# A nanobody against an actinomycete ABM domain protein

The target was an ABM domain-containing protein from Actinomycetes: MSFVVVARYRVRPGATDQVLALLDEMAAASRKEPGNRRYRVHQGVEDPRTVVLYEEYDSEADFTAHCASDHFRRLVLEGVVPLLESRDVVRLDPREEVTA

The starting binder was a nanobody (VHH): QVQLQESGGGLVQPGGSLRLSCAASGDISRYLIMGWYRQSPGKQRELVATIDSGGSTYHVYSVKGRFTISRENAKNAWYLQMNSLKPEDTGVYYCHAFYSSRPDSWGQGTQVTVSS

Here is the predicted structure of the unmutated complex.
Amino acid sequence: MSFVVVARYRVRPGATDQVLALLDEMAAASRKEPGNRRYRVHQGVEDPRTVVLYEEYDSEADFTAHCASDHFRRLVLEGVVPLLESRDVVRLDPREEVTA
Amino acid sequence: QVQLQESGGGLVQPGGSLRLSCAASGDISRYLIMGWYRQSPGKQRELVATIDSGGSTYHVYSVKGRFTISRENAKNAWYLQMNSLKPEDTGVYYCHAFYSSRPDSWGQGTQVTVSS
Repeated sequence: MSFVVVARYRVRPGATDQVLALLDEMAAASRKEPGNRRYRVHQGVEDPRTVVLYEEYDSEADFTAHCASDHFRRLVLEGVVPLLESRDVVRLDPREEVTA
Repeated sequence: QVQLQESGGGLVQPGGSLRLSCAASGDISRYLIMGWYRQSPGKQRELVATIDSGGSTYHVYSVKGRFTISRENAKNAWYLQMNSLKPEDTGVYYCHAFYSSRPDSWGQGTQVTVSS
């Protein structure tokens, strides 16, 4: 069973390029974690200061390990968080697909 | 919505000590990461220390050995013990919580001023 995380960032004016560069590095590091299935960075089409992450893990414990990692501390807690107006993280259980 | 409130800031001489407290309106045992950030005038907010739900701590190099983060789940609070304070520690200190509330929770800040 997978564990899904969607994170929505509101980036401070003037900081979007820096945040995206940090998240590109974060995505590369996260994909090397044994329990990470996917880490995808998205930028808002109408508002480029909106950044959305789709993350997928083998389990919730793997997401907890992700948050305890050195790269999470360095890139997210030290790097990205100071450049955000807000950060909202939603934990999700995938629904079974019944169409398309 | 979980609310965070800092206390314990003030004016202190170099070499002095302060203890900051962050009181939460809810059960902190569910927080994944609790921390302290600080912001000096004209600078970006920066991480100071974190403590996770398992009790593992991290302190940035500039404060390691002088500051100690701790938590007290029974009181829904976490703390920053600041010893051997230096003028460069001057700033507004914010407590921060991740995972148990949406969006991330921040306190309103407490001023720490280190000067003679």

The site spanned a helical stretch of the target, including Phe63, Cys67, Phe72 and Leu77, and a strand running from Glu85 to Arg91. The nanobody's CDR1, CDR2 and framework faced mainly the helices, while CDR3 reached the strand. Residues are numbered sequentially along each chain, not by an antibody scheme.

All structures and binding changes were computed, not measured. Each variant was compared with its parent, the best design up to that point.

## 1. Y58E and R102F

Binder Tyr58, in CDR2, packed on target Arg73 and hydrogen-bonded to it and Glu78. Binder Arg102, in CDR3, lay along target residues 88–90 and formed a salt bridge with Asp88. The variant came out behind in the prediction. Glu58 kept only the packing, and Phe102 hardly reached the strand, so lost polar contacts at either position could explain the result.

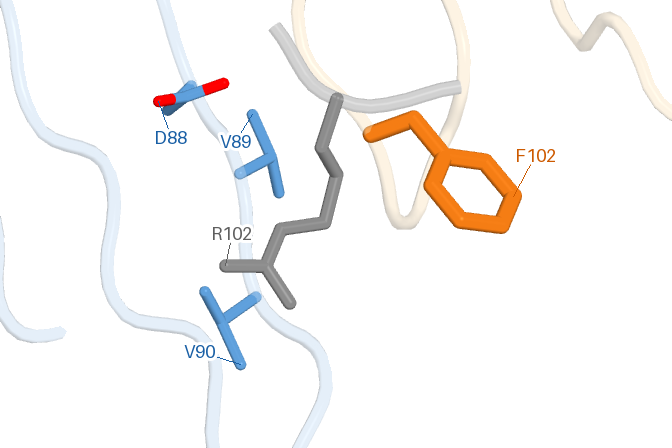
R102F beside target Asp88, Val89 and Val90, with the old side chain gray, the new one orange and target residues blue. The close-ups each come from a single predicted structure, whose polar contacts are dashed; some don't hold up in repeat predictions, and the text doesn't count them.

## 2. L32Y, T50K and Y58D

Binder Leu32, in CDR1, rested on target Cys67, Thr50 grazed target Leu77, and Tyr58 held target Arg73 and Glu78. The predicted effect was strongly negative. No reliable pose emerged, leaving no contacts from which to identify the cause.

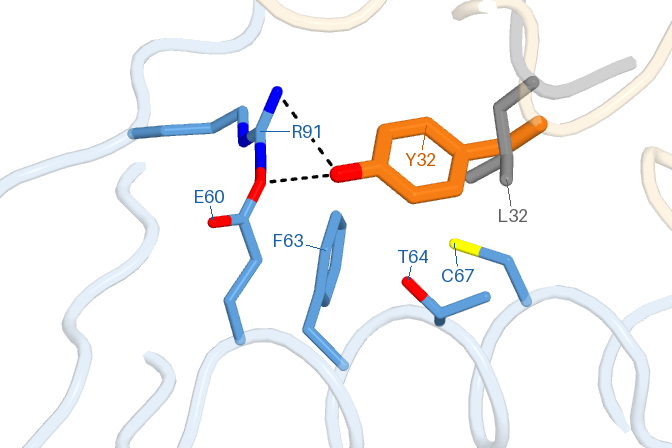
L32Y with target Glu60, Phe63, Thr64, Cys67 and Arg91.

## 3. Y58R, Y99D and D104S

Tyr58 was replaced along with two CDR3 residues. Tyr99 packed on target Phe63 and Arg91, hydrogen-bonding to the latter, while Asp104 met target Arg87 through a salt bridge and a backbone hydrogen bond. The combination was predicted to be severely damaging. The pose shifted, Arg58 lost its hydrogen bonds, Asp99 made little contact, and Ser104 retained only the backbone bond. These losses probably accumulated.

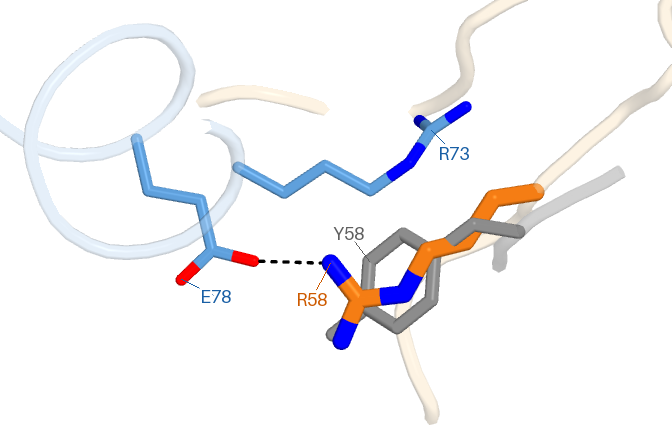
Y58R with target Arg73 and Glu78.

## 4. Y58E

Here the tyrosine contacting target Arg73 and Glu78 was changed alone. The substitution was computed to be unfavorable, although Glu58 formed a salt bridge with Arg73. An exposed ion pair may be a poor trade for tyrosine's ring and hydrogen bonds, particularly near the target's acidic Glu78.

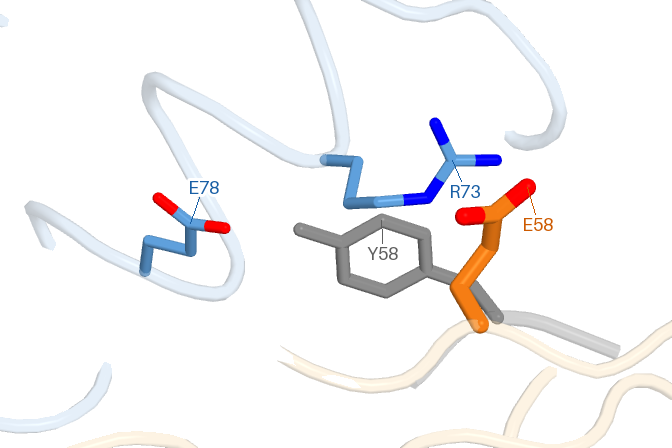
Y58E with target Arg73 and Glu78.

## 5. L32G

This substitution removed the binder side chain resting on target Cys67. It was predicted to be tolerated, and the parent was kept. Gly32 had no consistent target contact, suggesting that the leucine had contributed little.

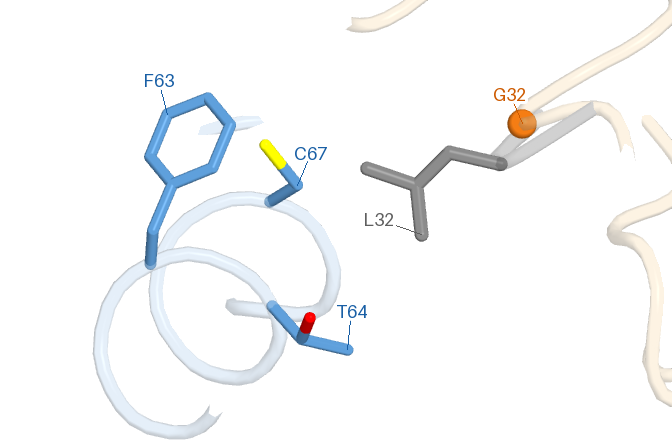
L32G with target Phe63, Thr64 and Cys67.

## 6. Y99F

Binder Tyr99, which lay against target Phe63 and hydrogen-bonded to Arg91, lost its hydroxyl. The prediction was essentially unchanged, and the parent stayed. Phe99 only brushed target Arg87, so the tyrosine's contacts appeared dispensable.

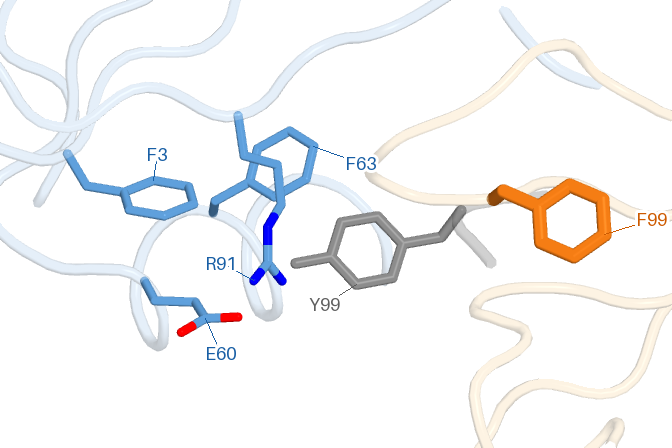
Y99F with target Phe3, Glu60, Phe63 and Arg91.

## 7. S100Y

Binder Ser100, in CDR3, had no lasting contact with the target. The variant came out ahead in the prediction and became the parent. Tyr100 packed on target Phe3, Glu60 and Phe63 and hydrogen-bonded to Glu60. Its long aromatic side chain probably reached surface that serine could not.

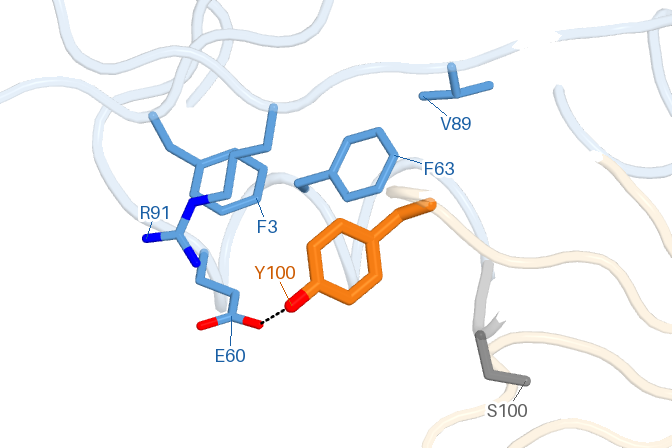
S100Y with target Phe3, Glu60, Phe63, Val89 and Arg91, the old binder laid onto the new pose.

## 8. F98W and P103W

Binder Phe98 sat among target Cys67, Phe72 and Arg87, and Pro103 lay on target Asp88. The pair was computed to be highly unfavorable. Trp98 traded Cys67 for target Val76 and Leu77, while Trp103 scarcely touched the strand. The larger rings may have fitted poorly, though neither was tested alone.

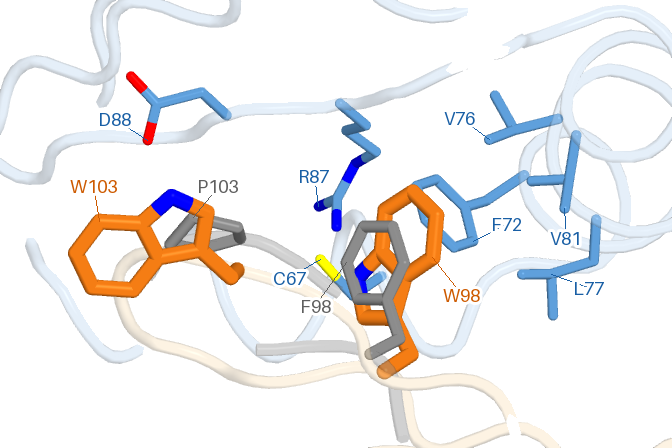
F98W and P103W with target Cys67, Phe72, Val76, Leu77, Val81, Arg87 and Asp88.

## 9. Y99G, S101G and P103V

In this parent, Tyr99 had no steady partner, Ser101 skimmed target Val89 and Arg91, and Pro103 rested on target Asp88. The changes were predicted to be advantageous, and all three were carried forward.

The pose shifted, and binder Gly101, Val103 and Ser105 formed backbone hydrogen bonds with target Val89, Arg87 and Glu85, respectively. Binder Asp104 lost its salt bridge, and Gly99 made little contact. This alternating pattern is typical of paired β-strands. Valine supplies the backbone NH that proline lacks, and the glycines may have let the loop settle alongside the target.

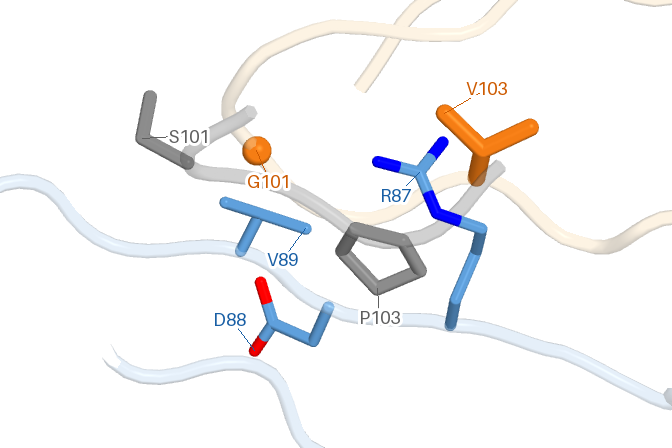
S101G and P103V with target Arg87, Asp88 and Val89, the old binder laid onto the new pose.

## 10. L32E and H96M

Binder Leu32 now touched target Phe63, and His96, in CDR3, touched target Val81. The predicted effect was positive, and this variant became the parent. Glu32 packed on target Phe63, Thr64 and Cys67, hydrogen-bonded to Thr64 and formed a salt bridge with Arg91, despite lying near the target's Glu60. Met96 packed on target Arg87, while binder Tyr100 lost its bond to Glu60. Either the polar contacts or methionine's flexible packing could account for the gain.

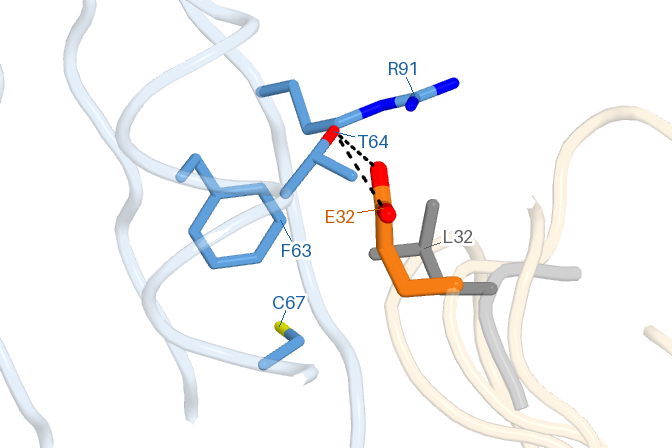
L32E with target Phe63, Thr64, Cys67 and Arg91.

## 11. R30P, F98I and V103R

Binder Arg30, in CDR1, lay near the like-charged target Arg91. Phe98 nestled among target Tyr9, Cys67, Phe72, Val76, Arg87 and Val89, and Val103 paired with the backbone of Arg87. The variant fell behind in the prediction. In a shifted pose, Pro30 had no partner, Ile98 lost most of the packing, and Arg103 turned to target Asp88. Its new salt bridge apparently could not offset the losses.

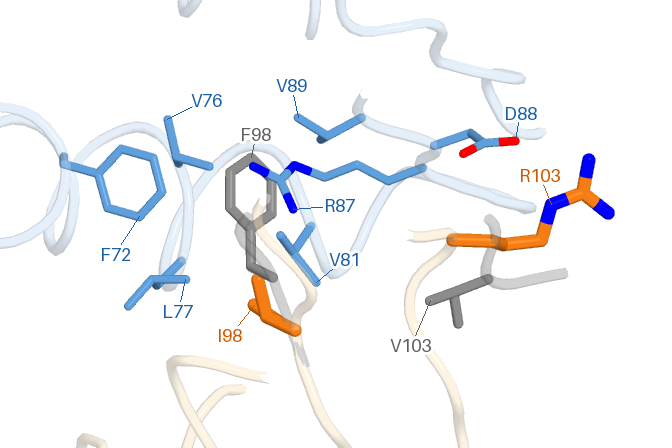
F98I and V103R with target Phe72, Val76, Leu77, Val81, Arg87, Asp88 and Val89.

## 12. S53A

Binder Ser53, in CDR2, lightly touched target Thr64. The substitution was computed to be neutral and was not kept. Ala53 made no steady contact, consistent with a peripheral position.

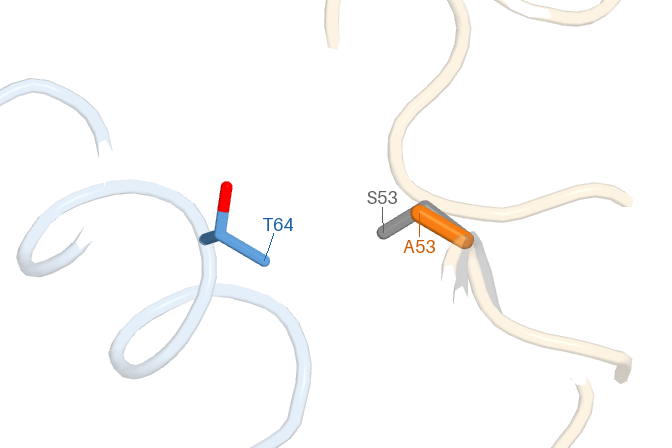
S53A with target Thr64.

## 13. F98L and G99D

Binder Phe98 filled the space between the target's helices and strand, while Gly99 grazed target Phe63, Val89 and Arg91. The pair was predicted to be damaging. Leu98 kept target Cys67, Phe72 and Arg87 but lost Tyr9, Val76 and Val89, and Asp99 formed no salt bridge. Thinner packing is a plausible cause, as is the loss of glycine's flexibility.

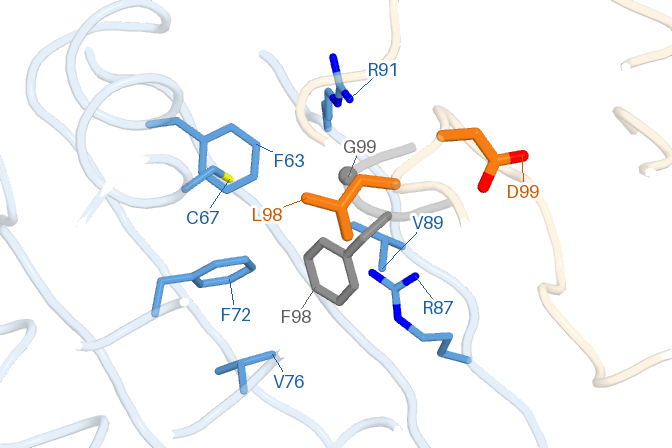
F98L and G99D with target Phe63, Cys67, Phe72, Val76, Arg87, Val89 and Arg91.

## 14. I33E and Y100L

Binder Ile33, in CDR1, packed on target Cys67 and Leu77, and Tyr100 now lay on target Arg91. The predicted effect was negative. Glu33 touched only Leu77, while Leu100 still reached Arg91. A carboxylate probably suited that nonpolar patch poorly, although losing the aromatic ring may also have mattered.

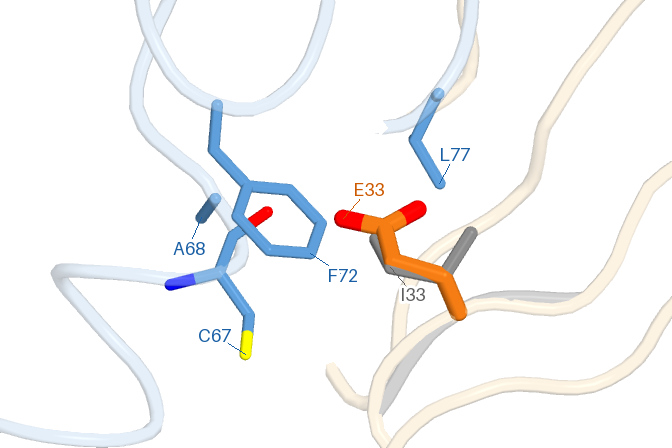
I33E with target Cys67, Ala68, Phe72 and Leu77.

## 15. S105T

Binder Ser105 paired with target Glu85 through its backbone. The change was predicted to be tolerated, and the parent was retained. Thr105 made the same bond, which requires no particular side chain.

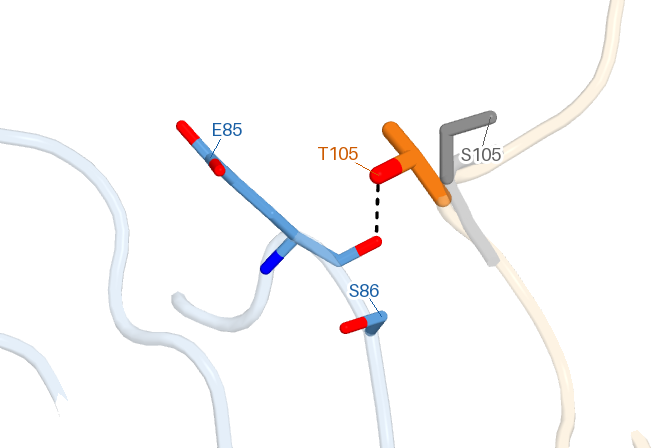
S105T with target Glu85 and Ser86.

## 16. G99H and R102Y

Binder Gly99 sat close to target Phe63, Val89 and Arg91, and Arg102 packed on target Asp88. The variant was computed to be unfavorable. Neither new ring found much contact, and binder Val103 lost its backbone bond to target Arg87. The substitutions may have disturbed the strand pairing.

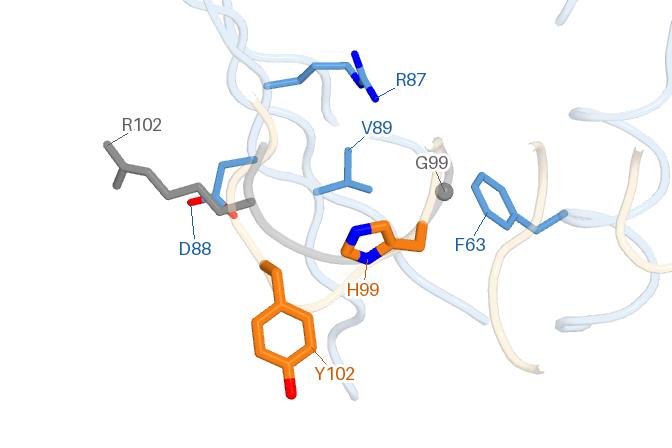
R102Y and G99H with target Phe63, Arg87, Asp88 and Val89.

## 17. V103P

Binder Val103, which packed on target Arg87 and bonded to its backbone, reverted to proline. This variant came out far behind in the prediction. Pro103 lay on target Asp88 without the backbone bond, and CDR1 lost contacts with target Phe63 and Cys67. Proline's missing NH and constrained ring were probably incompatible with the pairing that the remodelled loop had adopted.

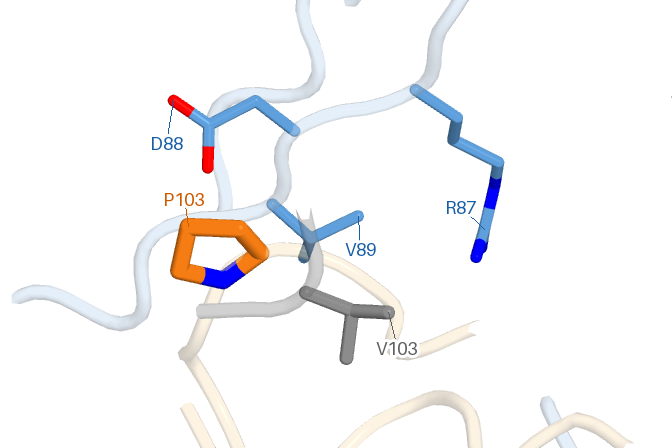
V103P with target Arg87, Asp88 and Val89, the old binder laid onto the new pose.

## 18. R30E, E32N and I33L

In CDR1, Arg30 lay near target Arg91, Glu32 linked target Thr64 and Arg91, and Ile33 covered target Cys67 and Leu77. The predicted effect was negligible, so the parent stayed. Glu30 had no steady partner, Asn32 only brushed Arg91, and Leu33 kept Leu77. Either Glu32's contacts were not essential, or other changes, such as relief of the repulsion at position 30, compensated.

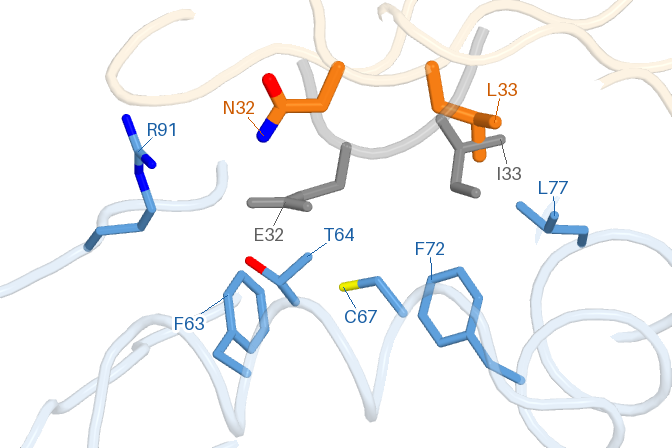
E32N and I33L with target Phe63, Thr64, Cys67, Phe72, Leu77 and Arg91.

## The final design and the target's preferences

The best design was variant 10: QVQLQESGGGLVQPGGSLRLSCAASGDISRYEIMGWYRQSPGKQRELVATIDSGGSTYHVYSVKGRFTISRENAKNAWYLQMNSLKPEDTGVYYCMAFGYGRVDSWGQGTQVTVSS

It carried L32E, H96M, Y99G, S100Y, S101G and P103V. It came out far ahead of the starting nanobody in the prediction, with a confidently modelled interface.

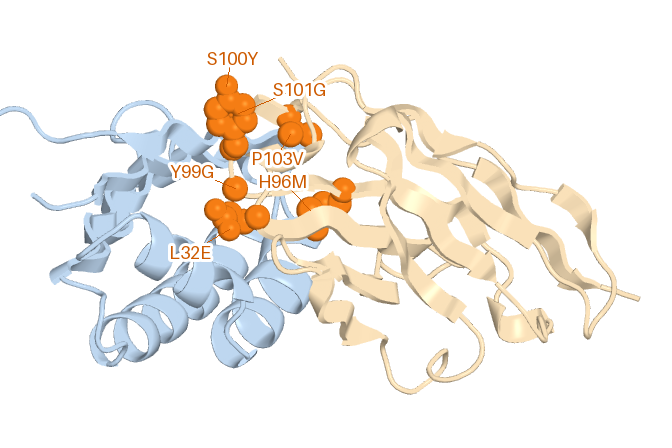
The final complex, with the target pale blue, the binder pale orange and side chains that differ from the start as orange spheres.

The predictions favored a CDR3 that paired with the target's Glu85–Val89 strand through binder positions 101, 103 and 105. Valine suited 103, serine or threonine served at 105, and glycines at 99 and 101 accompanied the pairing. Phenylalanine at 98 occupied the largely hydrophobic space between helices and strand. Every variant replacing it fell behind, though each carried other substitutions.

Around this core, the predictions favored tyrosine at 100, tyrosine at 58 against target Arg73, and probably an aliphatic residue at 33 beside target Leu77. Binder Tyr37 and Trp106 covered target Val81 but were never varied. Glu32 and Met96 helped as a pair, although Glu32 appeared replaceable.

The predictions argued most clearly against proline at 103 in the paired loop and glutamate at 58, and more tentatively against a charge at 33 or an aromatic ring at 102. A new salt bridge did not rescue variants that gave up aromatic packing or backbone pairing.